A glutamate stands out on a strand of otherwise largely hydrophobic residues in the crossover junction endodeoxyribonuclease of Sulfolobus islandicus rod-shaped virus 1, the target of this nanobody design. All structures and binding outcomes described here are computed predictions, with none measured.

Target sequence: MNIRQSGKYYEYKTLEILEKNGFKALRIPVSGTGKQALPDLIATKNNTIYPIEVKSTSKDVVTVRNFQIEKLFKFCEIFNFCECHPLVTVYYKKYKIVIVYELSQDVRTKEKIKFKYGINS

Starting nanobody: QVQLVETGGGLVQPGGSLRLSCAASGFSVSSFSMGWARQVPGKGLEWVSRINLIGQTQYQDSVKGRFTISRDNAKSTVYLQMNSLKPEDTAVYYCAKIYGPDYLGNNLWGQGTQVTVSS

This is the structural model for those sequences.
């Protein structure tokens, strides 16, 4: 099992869908836990910067911990001269699709955030 | 002043159609997930459909193939086209500006519009 190749694969799949939807995007090659946590990707569209955390799952749900979300908001604080909106993307292996989720300030107080494929009440 | 106003509800016979509209002000509807939820009498609130910033859509299983969510960014409006309506679709329908993956949490909601499907 090759975890590094799997992670890169989902990041490139995400870049592909973003570029098809009018974003300009690039991957931030992070090889480990440096002194600062960086997003997996950064994208731009319509004067907005989008720091992005990329996830994949074989299930219909993935749970993301607060520190993975908070690093995106902290990244946005650097760009106080433009809009900056954090995203999480999830590649659902069962459906072979990337879903884009917008984040708001409200999620910063949660310890864990769940991202679901379907719309279940 | 962020506001959502739903219109287009009413009384319709089974098999009929309605189009709900959600007029948004104070933000760009293209920058957020938007959605429709419904409150069925005697039951809790349930999600019906959502659309995200890149136009990906999701639907509750019971409405797939019958309902279509869309938006017109120039008019700041989100729509729910409801076809082949059933008595079980009777509910108050709410438009929402969705924050994050927790669809019931800190969303902004409209006032709701009544849809009644009855012979």
């Amino acid at each position: 099992m090759n975890i590094r190749q799997s992670g890169k694969y989902y990041e490139y799949k995400t870049l592909e869908i973003l570029e098809k939807n009018g974003f300009k995007a690039l991957r931030i090659p992070v090889s480990g836990t440096g002194k600062q946590a960086l997003p997996d990707l950064i994208a731009t569209k319509n004067n907005t910067i989008y720091p992005i955390e990329v996830k994949s799952t074989s299930k219909d749900v993935v749970t993301v911990r607060n520190f993975q979300i908070e690093k995106l908001f902290k990244f946005c604080e650097i760009f106080n001269f433009c809009e900056c909106h954090p995203l999480v993307t999830v590649y659902y292996k069962k459906y072979k699709i990337v879903i884009v989720y917008e984040l708001s300030q409200d999620v910063r107080t949660k310890e864990k955030i769940k991202f679901k494929y379907g719309i279940n009440s | 002043q962020v506001q959502l106003v739903e219109t287009g509800g009413g009384l319709v016979q089974p098999g009929g159609s309605l189009r709900l509209s959600c007029a948004a002000s104070g933000f760009s509807v293209s920058s957020f997930s938007m959605g429709w939820a419904r409150q069925v009498p005697g039951k809790g609130l349930e999600w019906v459909s959502r659309i995200n910033l890149i136009g990906q859509t999701q639907y509750q299983d019971s409405v797939k193939g019958r309902f279509t969510i869309s938006r017109d960014n120039a008019k700041s409006t989100v729509y729910l086209q409801m076809n082949s309506l059933k008595p079980e679709d009777t509910a108050v329908y709410y438009c929402a500006k969705i924050y994050g993956p927790d669809y019931l949490g800190n969303n902004l909601w409209g006032q709701g519009t009544q849809v009644t499907v009855s012979s």

Numbering is sequential along each chain and follows no antibody scheme. The glutamate is target Glu102, which initially hydrogen bonds with binder Ser33 in CDR1 and the backbones of Leu53 in CDR2 and Gly100 in CDR3. Binder Leu53 and Ile54 cover target Phe23 and Val100, while binder Trp47 and Arg50 rest on target Ile119.

Trial 1 makes G100K in CDR3 and yields a far poorer predicted binder. The glycine's backbone pairs with that of target Glu102, whereas the lysine only grazes target Glu83 and His85. The nanobody shifts, and its Trp47 and Arg50 leave target Ile119. A long, charged side chain seems ill suited here, and glycine stays.

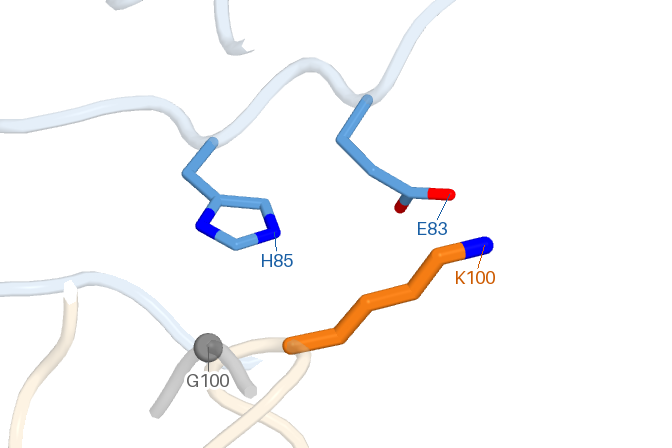
G100K near target Glu83 and His85, with the old binder overlaid on the new pose, the old side chain gray, the new one orange and target residues blue. Dashes in these pictures mark polar contacts in a single prediction; the text follows the consensus of the predictions, so the two can differ.

In trial 2, the CDR3 mutation Y103Q is predicted to be harmless, with no gain. The tyrosine brushes target Tyr101, and the glutamine is just as loosely placed beside target Ser121. Neither appears to contribute much, so the starting nanobody remains the best design so far.

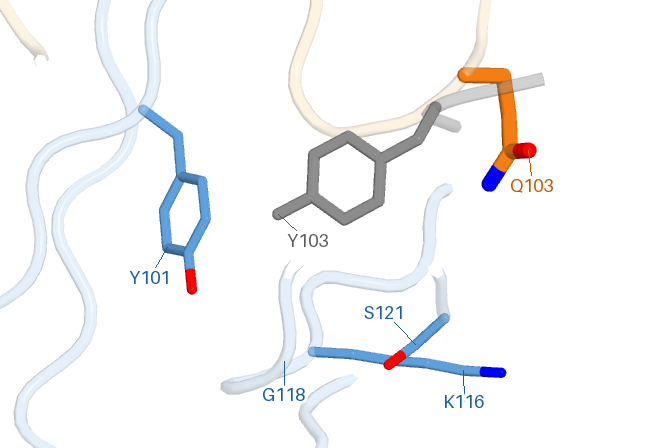
Y103Q with target Tyr101, Lys116, Gly118 and Ser121.

Trial 3, S33T in CDR1, leaves predicted binding about the same. Threonine retains a hydroxyl and repeats serine's side-chain and backbone hydrogen bonds to target Glu102, which probably explains the tie. The mutation is set aside.

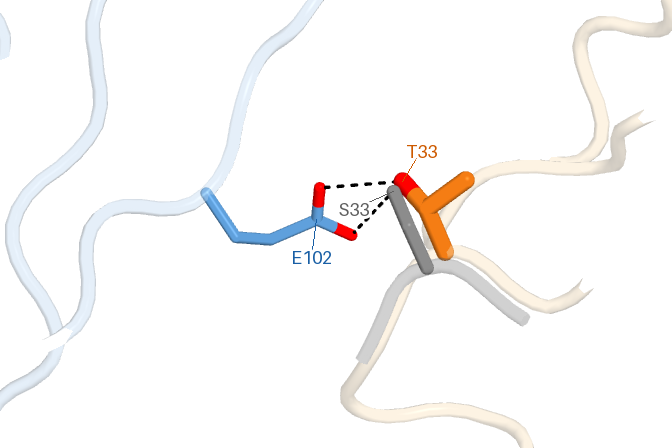
S33T beside target Glu102.

Trial 4 combines F32H/N52D, in CDR1 and CDR2, and gives a better predicted binder. Binder Phe32 hardly reaches target Glu102, but histidine, whose ring carries polar nitrogens, hydrogen bonds to it and lies against target His85. At binder position 52, a hydrogen bond to the backbone of target Val100 gives way to packing against that residue. Binder Ser33 loses its bonds to the glutamate, so His32 may be taking over that role, although the two mutations cannot be judged separately. Both are carried forward.

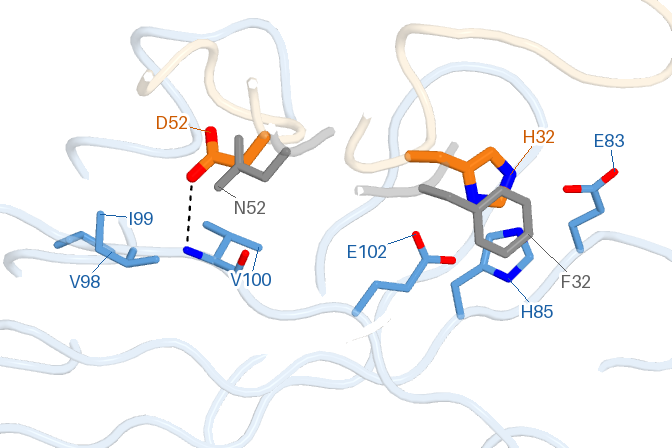
F32H/N52D among target Glu83, His85, Val98, Ile99, Val100 and Glu102.

Q58L, the CDR2 mutation of trial 5, is predicted to be helpful. In the best design so far, Gln58 only skims target Ile99, Tyr117 and Ile119, while leucine settles against them. This single change suggests a useful principle: a polar residue doing little beside a hydrophobic patch may be better replaced by a nonpolar one. Leu58 is kept.

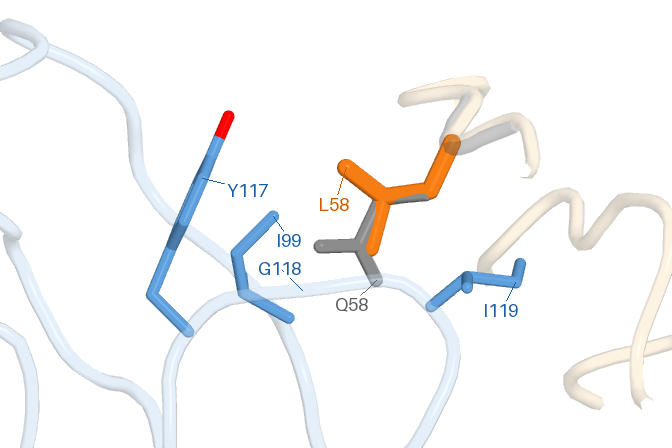
Q58L with target Ile99, Tyr117, Gly118 and Ile119.

Trial 6 introduces H32L/I54N/L58I across CDR1 and CDR2, and the result is a poorer predicted binder. Binder Leu32 touches target Glu102 but cannot supply histidine's hydrogen bond. Binder Ile54 lies against target Ile17, Asn21, Val98 and Val100, of which the polar asparagine retains only Ile17. Binder Ile58 holds target Tyr117 and Ile119 and adds Gly118, but loses Ile99. Any of these losses could matter, and all three mutations are dropped.

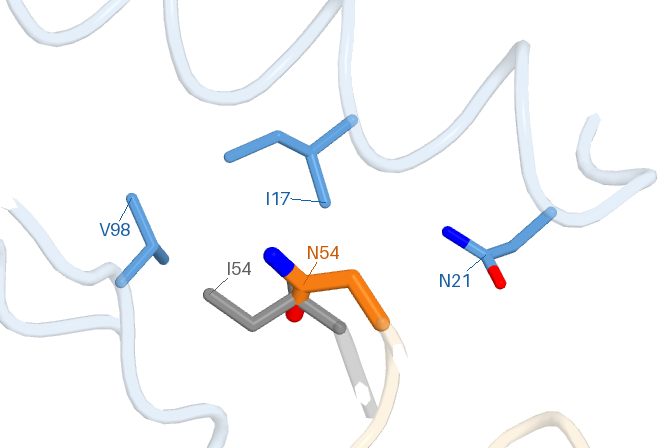
I54N near target Ile17, Asn21 and Val98, with the old binder overlaid on the new pose.

With S31N/I54V/Q56T in the same two loops, trial 7 produces a slightly better predicted binder. Binder Asn31 preserves a backbone hydrogen bond to target Tyr50 and adds a bond to target Asn46. Binder Val54, smaller but still nonpolar, trades target Val98 for Leu18, and its backbone bonds to target Asn21. Binder Thr56 stays against target Ile97 and gains a bond to the backbone of target Val98. The small benefit may be shared among the three, which are all retained.

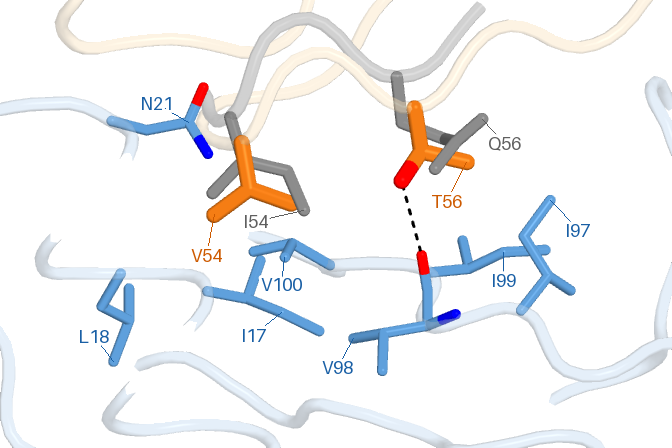
I54V/Q56T with target Ile17, Leu18, Asn21, Ile97, Val98, Ile99 and Val100.

Trial 8 alters every CDR with H32F/V54I/Y103P, a combination predicted to be harmful. Binder Phe32 contacts target His85 and Glu102 without histidine's hydrogen bond, and binder Ile54 exchanges target Leu18 for Val98 again. At binder position 103, tyrosine and proline both make only glancing contact. The missing bond is a plausible cause, though binder Asn31 also loses its backbone bond to target Tyr50. None of the mutations is kept.

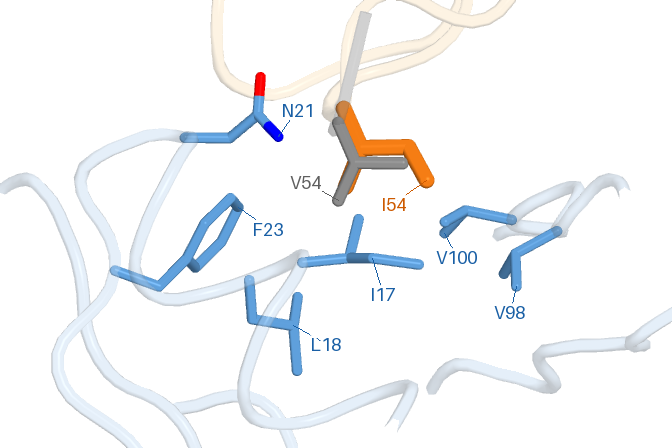
V54I among target Ile17, Leu18, Asn21, Phe23, Val98 and Val100.

In trial 9, S33T/G100F/P101Y, spanning CDR1 and CDR3, makes a better predicted binder. Binder Thr33, like the serine it replaces, scarcely meets the target. Binder Phe100 keeps glycine's backbone pairing with target Glu102, extends it to Ser104, and nestles among target Tyr101, Leu103, Ile113, Phe115 and Ser121. It thereby covers target Ile113 and Phe115, previously the partners of binder Pro101. The new binder Tyr101 instead lies along target Asp106, Val107 and Lys110, hydrogen bonding to Lys110 and, through its backbone, to Ser104.

No single mutation can take the credit, but the contrast with G100K suggests that position 100 accepts bulk when it matches the mostly hydrophobic surroundings. All three join the best design so far.

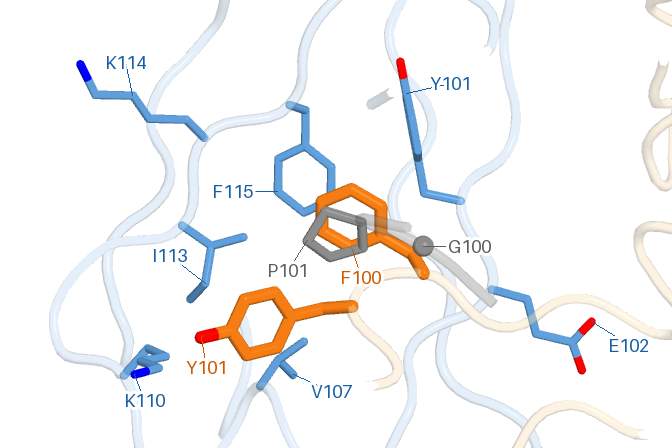
G100F/P101Y with target Tyr101, Glu102, Val107, Lys110, Ile113, Lys114 and Phe115.

Trial 10 places R50F in CDR2 and is predicted to be harmful. Both side chains rest on target Ile119, but only arginine can hydrogen bond to its backbone. Binder Leu58 also loses that isoleucine, and binder Phe100 loses its bonds to target Ser104. Nonpolar contact alone seems insufficient at position 50, so arginine stays.

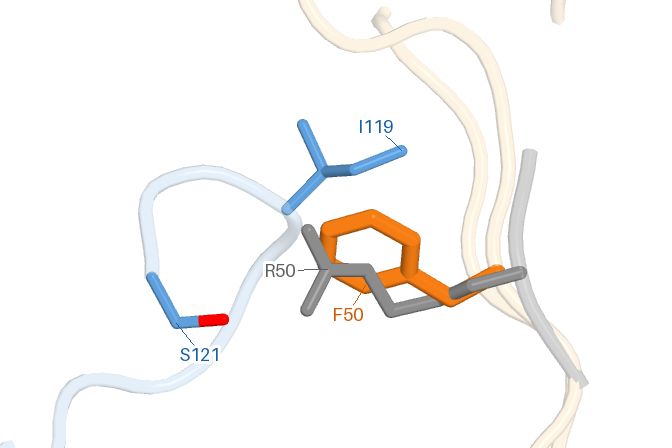
R50F beside target Ile119 and Ser121.

The CDR3 mutations of trial 11, I98T/Y101V/L104F, are predicted to be neutral together. Binder position 98 remains at the fringe of target Glu102. Binder Val101 gives up tyrosine's contacts with target Asp106, Val107 and Lys110, and binder Phe104 finds no lasting partner where leucine engaged target Asp106. A salt bridge from binder Asp102 to target Lys110 may compensate, but the contacts do not fully explain the tie. The set is not adopted.

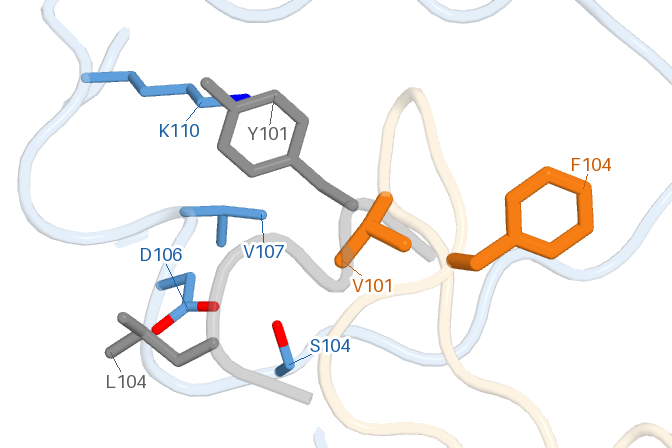
Y101V/L104F with target Ser104, Asp106, Val107 and Lys110.

Trial 12 pairs S30D/L58Y, in CDR1 and CDR2, and gives a far poorer predicted binder. Binder Asp30 replaces a hydrogen bond to target Asn46 with a salt bridge to target Lys45. Binder Tyr58 keeps target Ile99 and Ile119 but loses Tyr117 and Gly118. The larger ring may fit less well, or the new charge may draw CDR1 out of place. A new salt bridge evidently does not guarantee a predicted gain, and the pair is discarded.

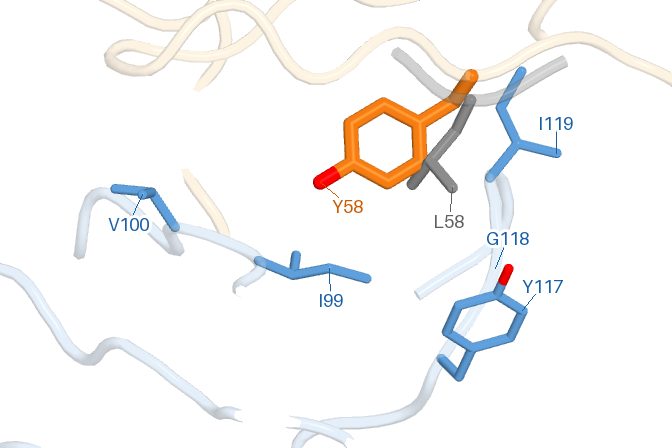
L58Y with target Ile99, Val100, Tyr117, Gly118 and Ile119.

In trial 13, H32Y in CDR1 is predicted to be harmful. Tyrosine still lies against target His85 and Glu102, but its hydrogen bond goes to target Glu83 instead of Glu102. Phenylalanine and leucine also lack histidine's bond, so this isolated change supports the inference that the Glu102 link matters. His32 remains.

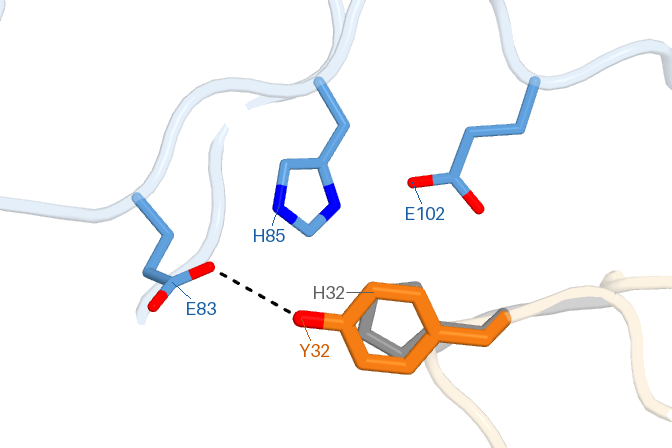
H32Y near target Glu83, His85 and Glu102.

Trial 14 makes G55Y/N106E, in CDR2 and CDR3, and the outcome is a far poorer predicted binder. Binder Tyr55, like the glycine, only brushes target Asn21. Binder Glu106 presses against target Ser104 and Asp106, which asparagine hardly reached, bringing negative charges together. Binder Ser30 and Asn31 also lose their bonds to target Asn46. Charge repulsion, the loss of glycine's flexibility, or both could be responsible, and neither mutation is kept.

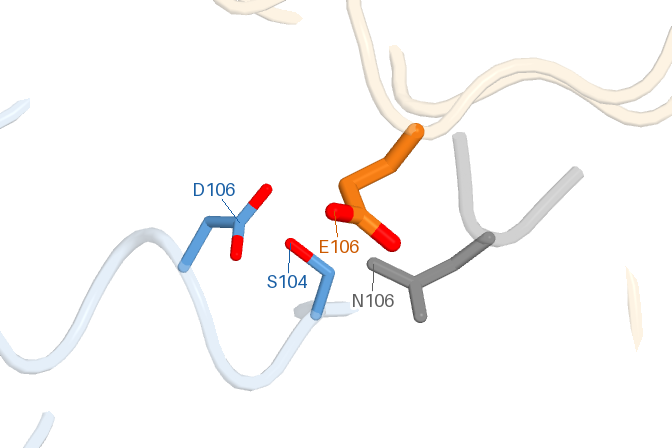
N106E beside target Ser104 and Asp106.

The best design overall is that of trial 9, which carries S31N/F32H/S33T/N52D/I54V/Q56T/Q58L/G100F/P101Y. It is a far better predicted binder than the starting nanobody, and its interface is modelled with confidence.

Final nanobody: QVQLVETGGGLVQPGGSLRLSCAASGFSVSNHTMGWARQVPGKGLEWVSRIDLVGTTLYQDSVKGRFTISRDNAKSTVYLQMNSLKPEDTAVYYCAKIYFYDYLGNNLWGQGTQVTVSS

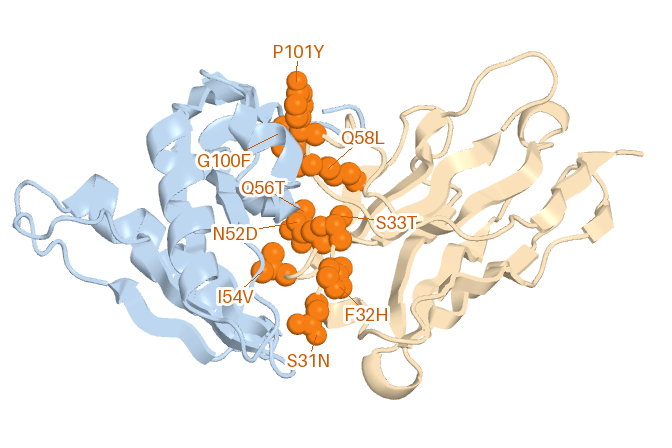
The whole final complex, with the target pale blue, the binder pale orange and side chains that differ from the start as orange spheres.

Against this target, the predictions favor hydrophobic cover around the strand bearing Glu102, combined with well-placed hydrogen bonds. Single mutations give the clearest preferences: binder His32 bonding to target Glu102, binder Arg50 reaching the backbone of target Ile119, and binder Leu58 covering target Ile99, Tyr117 and Ile119.

Grouped mutations suggest a compact nonpolar residue at binder position 54, small hydrogen-bonding residues at 31 and 56, and phenylalanine at 100, with its backbone paired to the target's. Binder Tyr101 adds contacts but appears replaceable, and position 33 accepts serine or threonine.

The predictions disfavor lysine at binder position 100, phenylalanine at 50 and tyrosine at 32. Less certainly, since these changes come only in combinations, they also argue against a polar residue at 54, tyrosine at 55 or 58, and acidic residues at 30 or at 106, where the binder faces target Asp106.